# An antibody Fv against archaeal signal peptidase I

A proline sits in a loop at the end of a strand, where aromatic side chains from both antibody chains gather around it. It marks our site on an archaeal signal peptidase I, a mix of hydrophobic and charged residues. All structures and binding outcomes here come from computation, not measurement.

Target sequence: MEVLKGNFNEGNEKHRGWIIGHFIDEKSPFHSKDFEIKWGRYKKGDSKISIGKNLKSETLTIMIHGRLKIIFPEYKKTFILDKEGDYLFFPKNISHSWVAEEDCMIIGIRWPSIPNDQKIV

Starting Fv: VH: EVQLVESGGGLVQPGGSLRLSCAASGFTFSNYWMSWVRQAPGKGLEWVANILPSGRFTYYLDSLKGRFTISRDNAKNSLYLQMNSLRAEDTAVYYCARQSRGIFGELDPWGQGTLVTVSS VL: DIQMTQSPSSLSASVGDRVTITCRASQGIRDYLAWYQQKPGKAPKLLLYAASSLQSGVPSRFSGSGSGTDFTLTISSLQPEDFATYYCQQYDDFDSTFGQGTKVEIK

Predicted structure:
Amino acid sequence: MEVLKGNFNEGNEKHRGWIIGHFIDEKSPFHSKDFEIKWGRYKKGDSKISIGKNLKSETLTIMIHGRLKIIFPEYKKTFILDKEGDYLFFPKNISHSWVAEEDCMIIGIRWPSIPNDQKIV
Amino acid sequence: EVQLVESGGGLVQPGGSLRLSCAASGFTFSNYWMSWVRQAPGKGLEWVANILPSGRFTYYLDSLKGRFTISRDNAKNSLYLQMNSLRAEDTAVYYCARQSRGIFGELDPWGQGTLVTVSS
Amino acid sequence: DIQMTQSPSSLSASVGDRVTITCRASQGIRDYLAWYQQKPGKAPKLLLYAASSLQSGVPSRFSGSGSGTDFTLTISSLQPEDFATYYCQQYDDFDSTFGQGTKVEIK
């Protein structure tokens, strides 16, 4: 039995907070094509510079603490995640961006984990 | 040095059309939202429109929808405002401004403006 | 549409005076507020963003405060180059809006 313990606040810079997915070394237990997971730690004022979308994958964002504004330009809609356990799900092919209005900790999940699935709009 | 230079202003009769241009330099134009803001003589500032980096989404002051069209050409580092069915109340100095990176942002820098006068 | 109301519309002051200008939003905008200075015949210049953050190159005598709906621009000791018109801007919405402006004149 191989049990691993660690801390995702350490050593996750290589993939910009993404800790599980297709981009991880295939020999790692954290490699997966079924889903990808982000350990998202943001400071107030952090934002996504570009508008992006996922061509085939679906997205779930889970708030741990802080305040995150998720933005859907196509529909002129925004959603605030600001309570522990708040979530936002959105399907594939939806243009989106985000702004951290306070220091945040979130968990982001996309499925499936596909190379080159993200497009800048 | 970041610079924005507007051109294309002038005198036009009511019902006429005019196309404004803004030439950008000193920054990566294709990374930024861009805005037009106008100021009637002796009056305050009024936001007109903005456009995202790729040019795909645009947003307008509600009273101007259908008459004004914002566009950009990233290969030429240029922003445009097509103004149709012009009215006397559209008389103003029109400023091009770089919006901070992201959909919600302050404006810095501004161009020096180009005057549009709509008069019979 | 978020309306921005500035007060006063104009004021007269002397060099060295402390000047205060207010801006009120019709709904909460958190700290998505900028202040601009405009001199006659010139384009506006950004002074402050995020309600209280000083733009690079702007003198420290300019300060901003407020959150939510009520915001204040303060010039701690007015200088000759500070006679201008000042505008607030909200950028919390897809459609940005400006206050009507405050003209600061020499007494």

H: and L: mark the antibody's heavy and light chains, each numbered sequentially; unprefixed residues belong to the target. That proline is Pro73. Initially, H:Phe57 and L:Phe94 pack against it, and H:Tyr59 hydrogen-bonds to its backbone. Each variant is built on, and compared with, the best so far: the working design.

## H:p.Pro53Thr

This CDR-H2 mutation is predicted to stabilize the complex. The proline has no steady contact, and threonine only grazes Ile49. Elsewhere, H:Asn31 gains Ile49, H:Leu52 reaches Pro73, and L:Arg30 trades packing on Glu101 and a Glu102 salt bridge for packing on Ile80. Releasing the proline's backbone constraint may let the loop settle. The threonine stays.

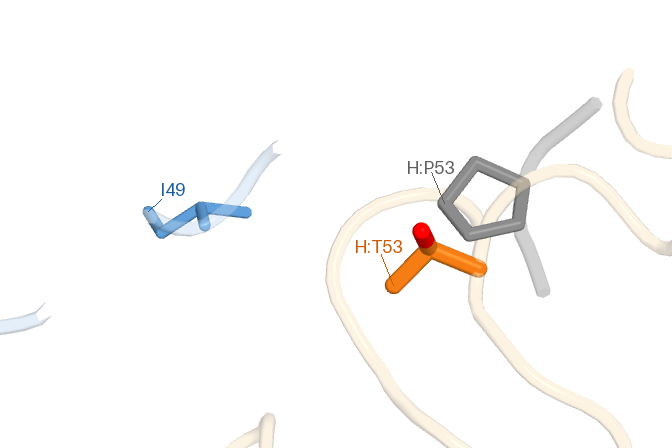
H:p.Pro53Thr beside Ile49, with the old side chain gray, the new one orange and the target blue. The close-ups each come from a single predicted structure, whose polar contacts are dashed; the text goes by what most predictions agree on, which may be fewer bonds.

## L:p.Tyr32His

With histidine at this CDR-L1 position, we expect a stronger binder. It keeps the tyrosine's packing and hydrogen bond with Glu101, gives up Lys69, and adds a hydrogen bond to Arg67. Imidazole can both donate and accept, which plausibly suits these oppositely charged neighbors. It joins the working design.

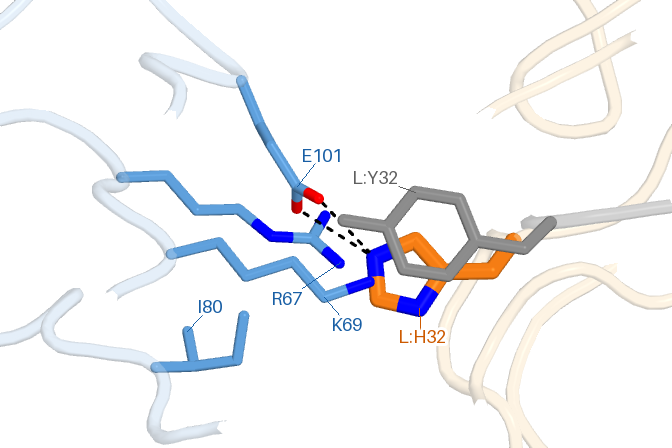
L:p.Tyr32His with Arg67, Lys69, Ile80 and Glu101.

## H:p.Ile103Leu and L:p.Asp95Ser

Together these are predicted to destabilize the complex, and neither is kept. In CDR-H3, leucine packs on Ile71 instead of Ser47 and Val99, while H:Phe104 loses Thr78. In CDR-L3, serine forfeits the aspartate's salt bridge to Lys76. Either change could be responsible.

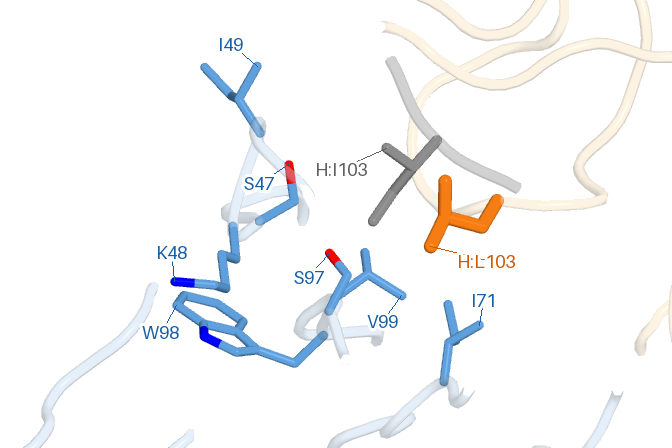
H:p.Ile103Leu near Ser47, Ile71 and Val99.

## H:p.Phe57His and H:p.Arg101Ser

This variant is expected to be a much weaker binder and is dropped. H:Phe57 in CDR-H2 spans Ile51, Pro73, Glu74 and Val121; the smaller, more polar histidine retains only Pro73. In CDR-H3, serine loses the arginine's faint touch on Ser47. The lost packing seems the likelier cause, though the mutations are not separated.

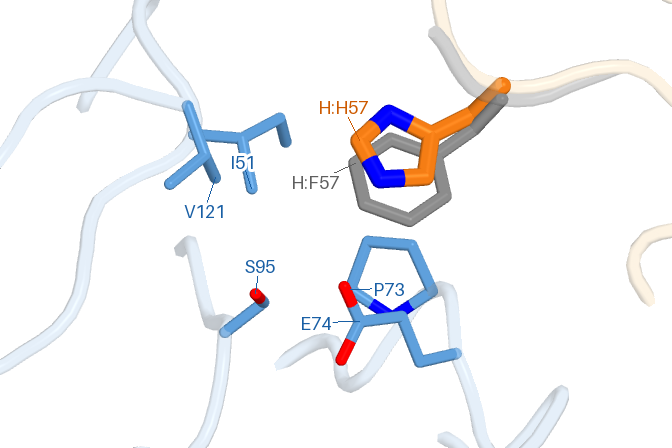
H:p.Phe57His with Ile51, Pro73, Glu74, Ser95 and Val121.

## H:p.Arg56Tyr

Tyrosine at this CDR-H2 position is predicted to destabilize the complex, so arginine remains. Both pack on Val121, and H:Phe57 even gains Ser95. The contacts do not explain the result.

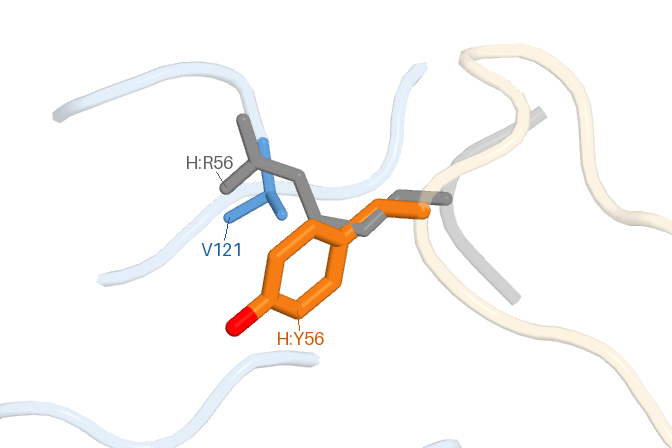
H:p.Arg56Tyr beside Val121.

## H:p.Trp33Asp, L:p.Ser53Asp and L:p.Asp92Gly

We expect a weaker binder from this trio and set it aside. In CDR-H1, aspartate loses the tryptophan's packing on Ile71, a poor partner for a carboxylate. The light-chain changes remove only glancing contacts, with Lys44 and Thr78. H:Ile103 shifts from Ser47 and Val99 to Ile71, and H:Asn31 leaves Ile49. New salt bridges from L:Arg30 to Glu101 and Glu102 apparently cannot compensate.

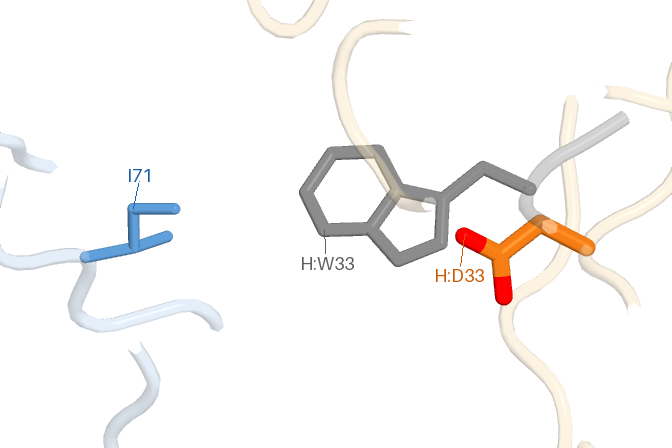
H:p.Trp33Asp beside Ile71.

## H:p.Thr53Val and H:p.Arg56Phe

The pair is predicted to destabilize the complex severely and is discarded. Beforehand, the threonine brushes Ile49 and Ile51 and the arginine packs on Val121. Both replacements make CDR-H2 more hydrophobic, but the model cannot place this variant reliably, so no structural explanation is secure.

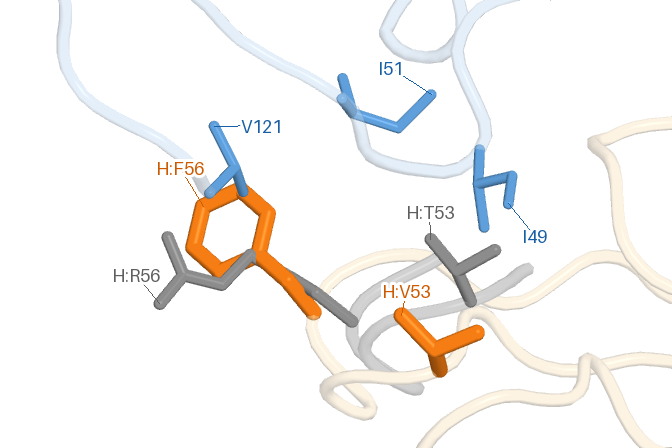
H:p.Arg56Phe and H:p.Thr53Val with Ile49, Ile51 and Val121.

## H:p.Phe104Met and L:p.Arg30Tyr

These mutations are predicted to stabilize the complex, and both carry forward. In CDR-H3, methionine keeps Thr78 and exchanges Ile71 for Lys69. In CDR-L1, tyrosine keeps Ile80, sacrificing a salt bridge to Asp82 but removing a positive charge beside Arg67. Relieved repulsion could help, as could methionine's flexibility; we cannot apportion the credit.

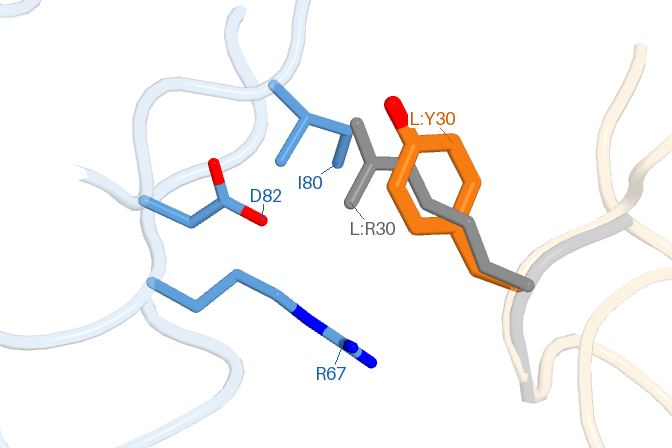
L:p.Arg30Tyr with Arg67, Ile80 and Asp82.

## L:p.Tyr30Thr and L:p.Phe94Lys

Here the expectation is a far weaker binder, and the working design stands. Threonine loses the tyrosine's hold on Ile80. L:Phe94 in CDR-L3 lies across Ile71, Pro73, Lys76, Lys77 and Thr78, whereas lysine finds no steady partner. Replacing a broad ring with a positive charge beside target lysines is probably costly.

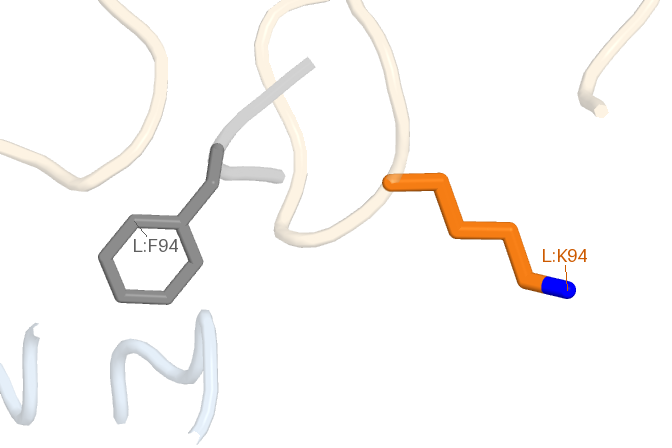
L:p.Phe94Lys, with the old binder laid onto the new pose and no target residue close enough to draw.

## H:p.Ile103Val

Predicted stability is essentially unchanged, so isoleucine stays. Both β-branched side chains pack on Val99, suggesting that the extra carbon contributes little.

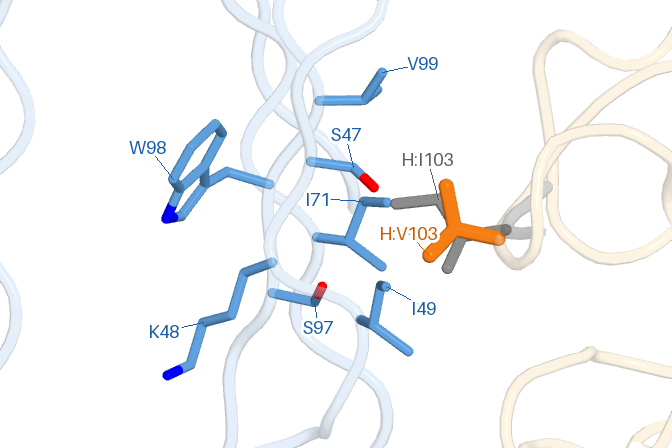
H:p.Ile103Val near Ser47, Ile71 and Val99.

## H:p.Leu52Val, H:p.Ile103Thr and L:p.Ser96Phe

This combination is expected to be a stronger binder and becomes the working design. In CDR-H2, valine keeps Ile51 but releases Pro73, which H:Tyr59 now packs against. Threonine retains Val99, and neither residue at L:96 steadily touches the target. H:Phe57 gains Ser95, and H:Arg101 gains a backbone hydrogen bond to Ser47. The benefit may come from neighbors seating better, with no single mutation identifiable as the cause.

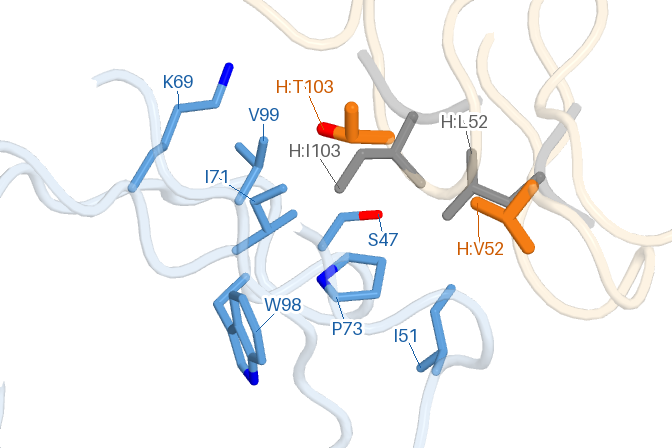
H:p.Ile103Thr and H:p.Leu52Val with Ser47, Ile51, Pro73 and Val99.

## H:p.Ser100Ala, H:p.Thr103Val and L:p.His32Asn

These three are predicted to destabilize the complex and are not adopted. H:100 has no steady contact either way, but valine at H:103 packs on Ser47 rather than Val99, and H:Arg101 loses Ser47 and Ile49. Asparagine preserves the hydrogen bond to Glu101 without the histidine's packing. These losses seem to outweigh a new salt bridge and backbone hydrogen bond between L:Asp92 and Lys69.

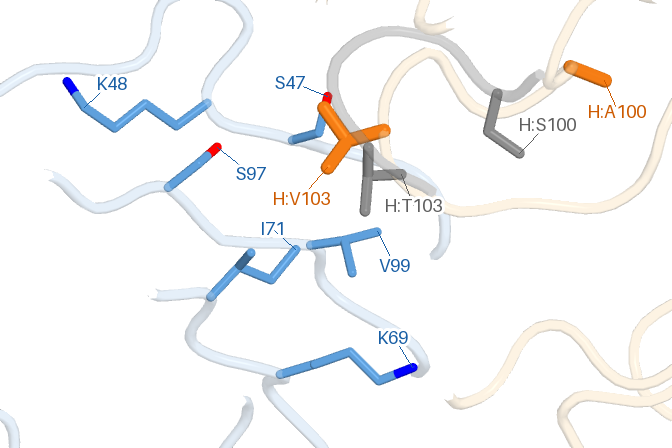
H:p.Thr103Val and H:p.Ser100Ala near Ser47, Lys69, Ile71 and Val99.

## H:p.Arg56Tyr

In this background, tyrosine is expected to give neither a stronger nor a weaker binder, and arginine is retained. Both again pack on Val121. The earlier penalty may depend on context, but neither comparison favors the ring.

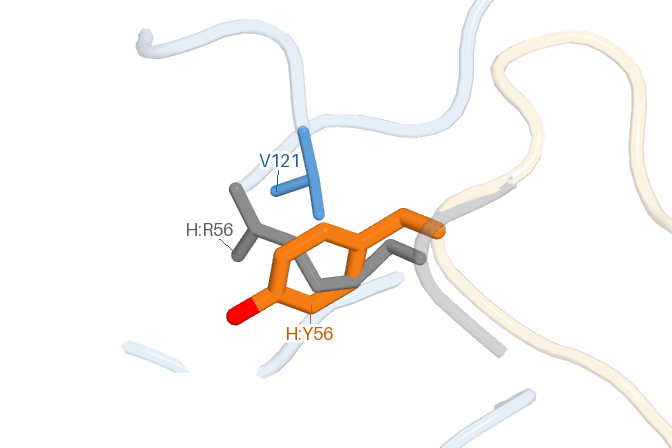
H:p.Arg56Tyr next to Val121.

## H:p.Phe57Asn and H:p.Tyr59Ser

A large destabilization is predicted for this pair, which is dropped. Asparagine keeps only Pro73 from the phenylalanine's broad footprint. Serine loses the tyrosine's packing and backbone hydrogen bond with Pro73 and merely brushes Lys76; H:Arg101 also loses its bond to Ser47. Short polar side chains probably cannot cover this surface.

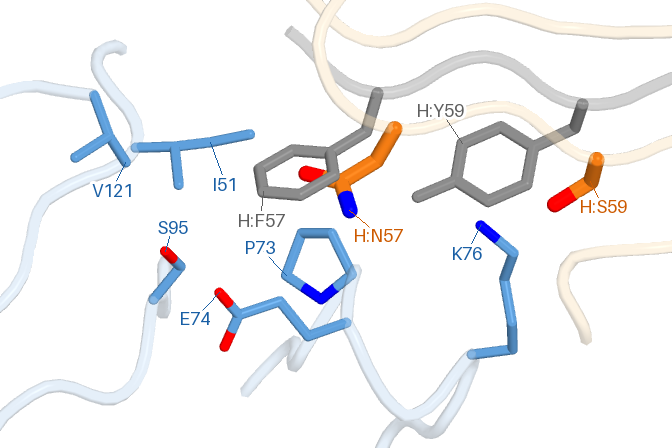
H:p.Phe57Asn and H:p.Tyr59Ser with Ile51, Pro73, Glu74, Lys76 and Val121.

## H:p.Phe57Asn and L:p.Asp31Tyr

We expect a much weaker binder and keep neither mutation. They remove the ring over Pro73 and a CDR-L1 aspartate that pairs with Arg67, although it also lies near the like-charged Glu101. The variant's binding geometry is too uncertain to tell what the replacements touch.

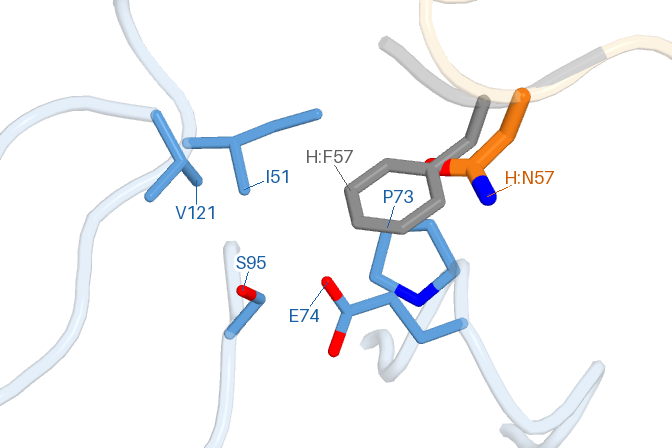
H:p.Phe57Asn with Ile51, Pro73, Glu74, Ser95 and Val121.

## H:p.Phe57Asp and L:p.Asp92Glu

This variant is predicted to destabilize the complex greatly and is discarded. L:Asp92 only skims Thr78 beforehand, whereas H:Phe57 packs extensively. A carboxylate among hydrophobic residues and beside Glu74 is a plausible culprit, but no dependable pose emerges to support that.

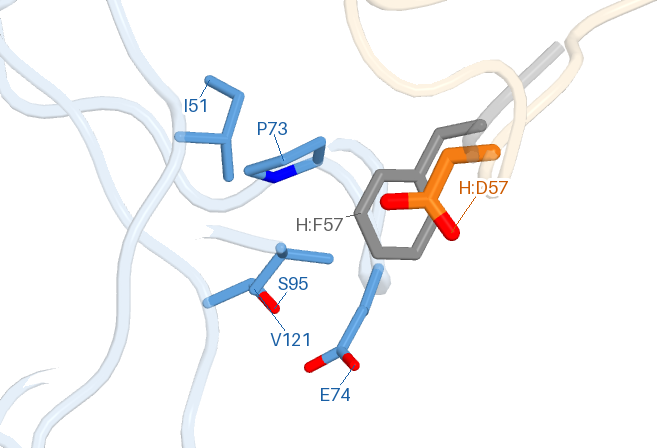
H:p.Phe57Asp with Ile51, Pro73, Glu74, Ser95 and Val121.

## H:p.Phe57Val, L:p.His32Asn and L:p.Asp95Glu

A far weaker binder is expected, so the working design is unchanged. Valine holds Pro73 and Glu74 but misses Ile51, Ser95 and Val121. Asparagine loses packing on Glu101 while keeping its hydrogen bond, and glutamate maintains the Lys76 salt bridge with added packing. H:Trp33 and L:Tyr30 gain contacts, while H:Tyr59, H:Arg101 and H:Thr103 lose packing. Hydrophobicity without reach seems insufficient at H:57.

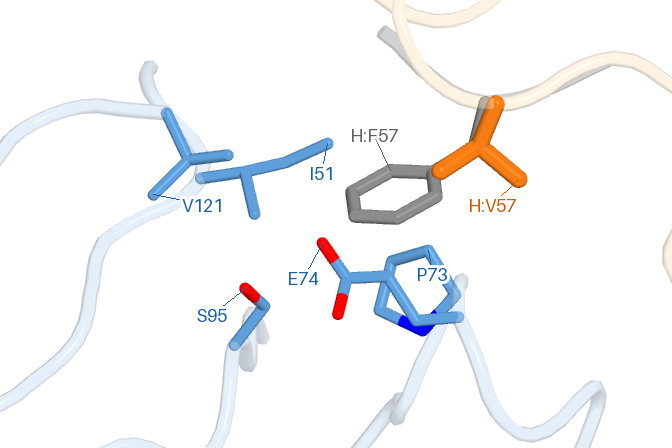
H:p.Phe57Val with Ile51, Pro73, Glu74, Ser95 and Val121.

## What this target wants

The best design combines H:p.Leu52Val, H:p.Pro53Thr, H:p.Ile103Thr, H:p.Phe104Met, L:p.Arg30Tyr, L:p.Tyr32His and L:p.Ser96Phe. It is expected to be a much stronger binder than the start, and its interface is modelled with confidence.

Final Fv: VH: EVQLVESGGGLVQPGGSLRLSCAASGFTFSNYWMSWVRQAPGKGLEWVANIVTSGRFTYYLDSLKGRFTISRDNAKNSLYLQMNSLRAEDTAVYYCARQSRGTMGELDPWGQGTLVTVSS VL: DIQMTQSPSSLSASVGDRVTITCRASQGIYDHLAWYQQKPGKAPKLLLYAASSLQSGVPSRFSGSGSGTDFTLTISSLQPEDFATYYCQQYDDFDFTFGQGTKVEIK

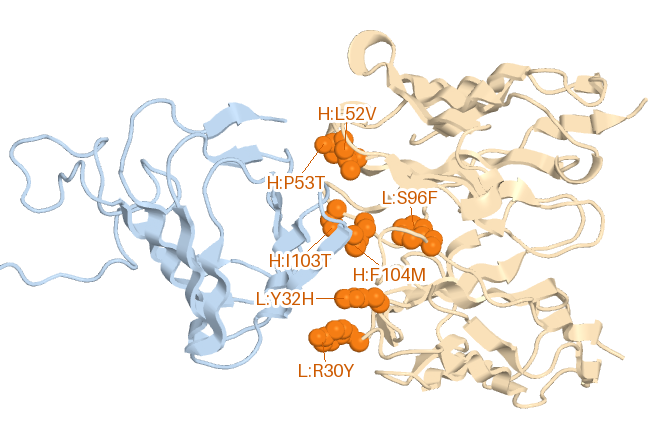
The final complex, target pale blue and binder pale orange, with side chains that differ from the start as orange spheres.

Above all, the predictions favor aromatic cover around Pro73: H:Phe57 reaching Ile51 and Val121, H:Tyr59 bonding to the proline's backbone, and L:Phe94 extending over Ile71 and Thr78. Every variant replacing one of these fares far worse, although each also carries other mutations.

Around that core, they favor threonine at H:53, compact β-branched residues at H:52 against Ile51 and H:103 against Val99, and methionine at H:104, which finally packs on Ile71. On the light chain, they favor tyrosine at L:30 over Arg67 and Ile80, histidine at L:32 against Glu101, and aspartates at L:31 and L:95 pairing with Arg67 and Lys76. Only H:Thr53 and L:His32 are shown to help individually in these predictions.

The modelling argues against small or polar residues at H:57, lysine at L:94 and aspartate at H:33, and finds no benefit in a ring at H:56. Extra salt bridges are not predicted to make up for lost packing.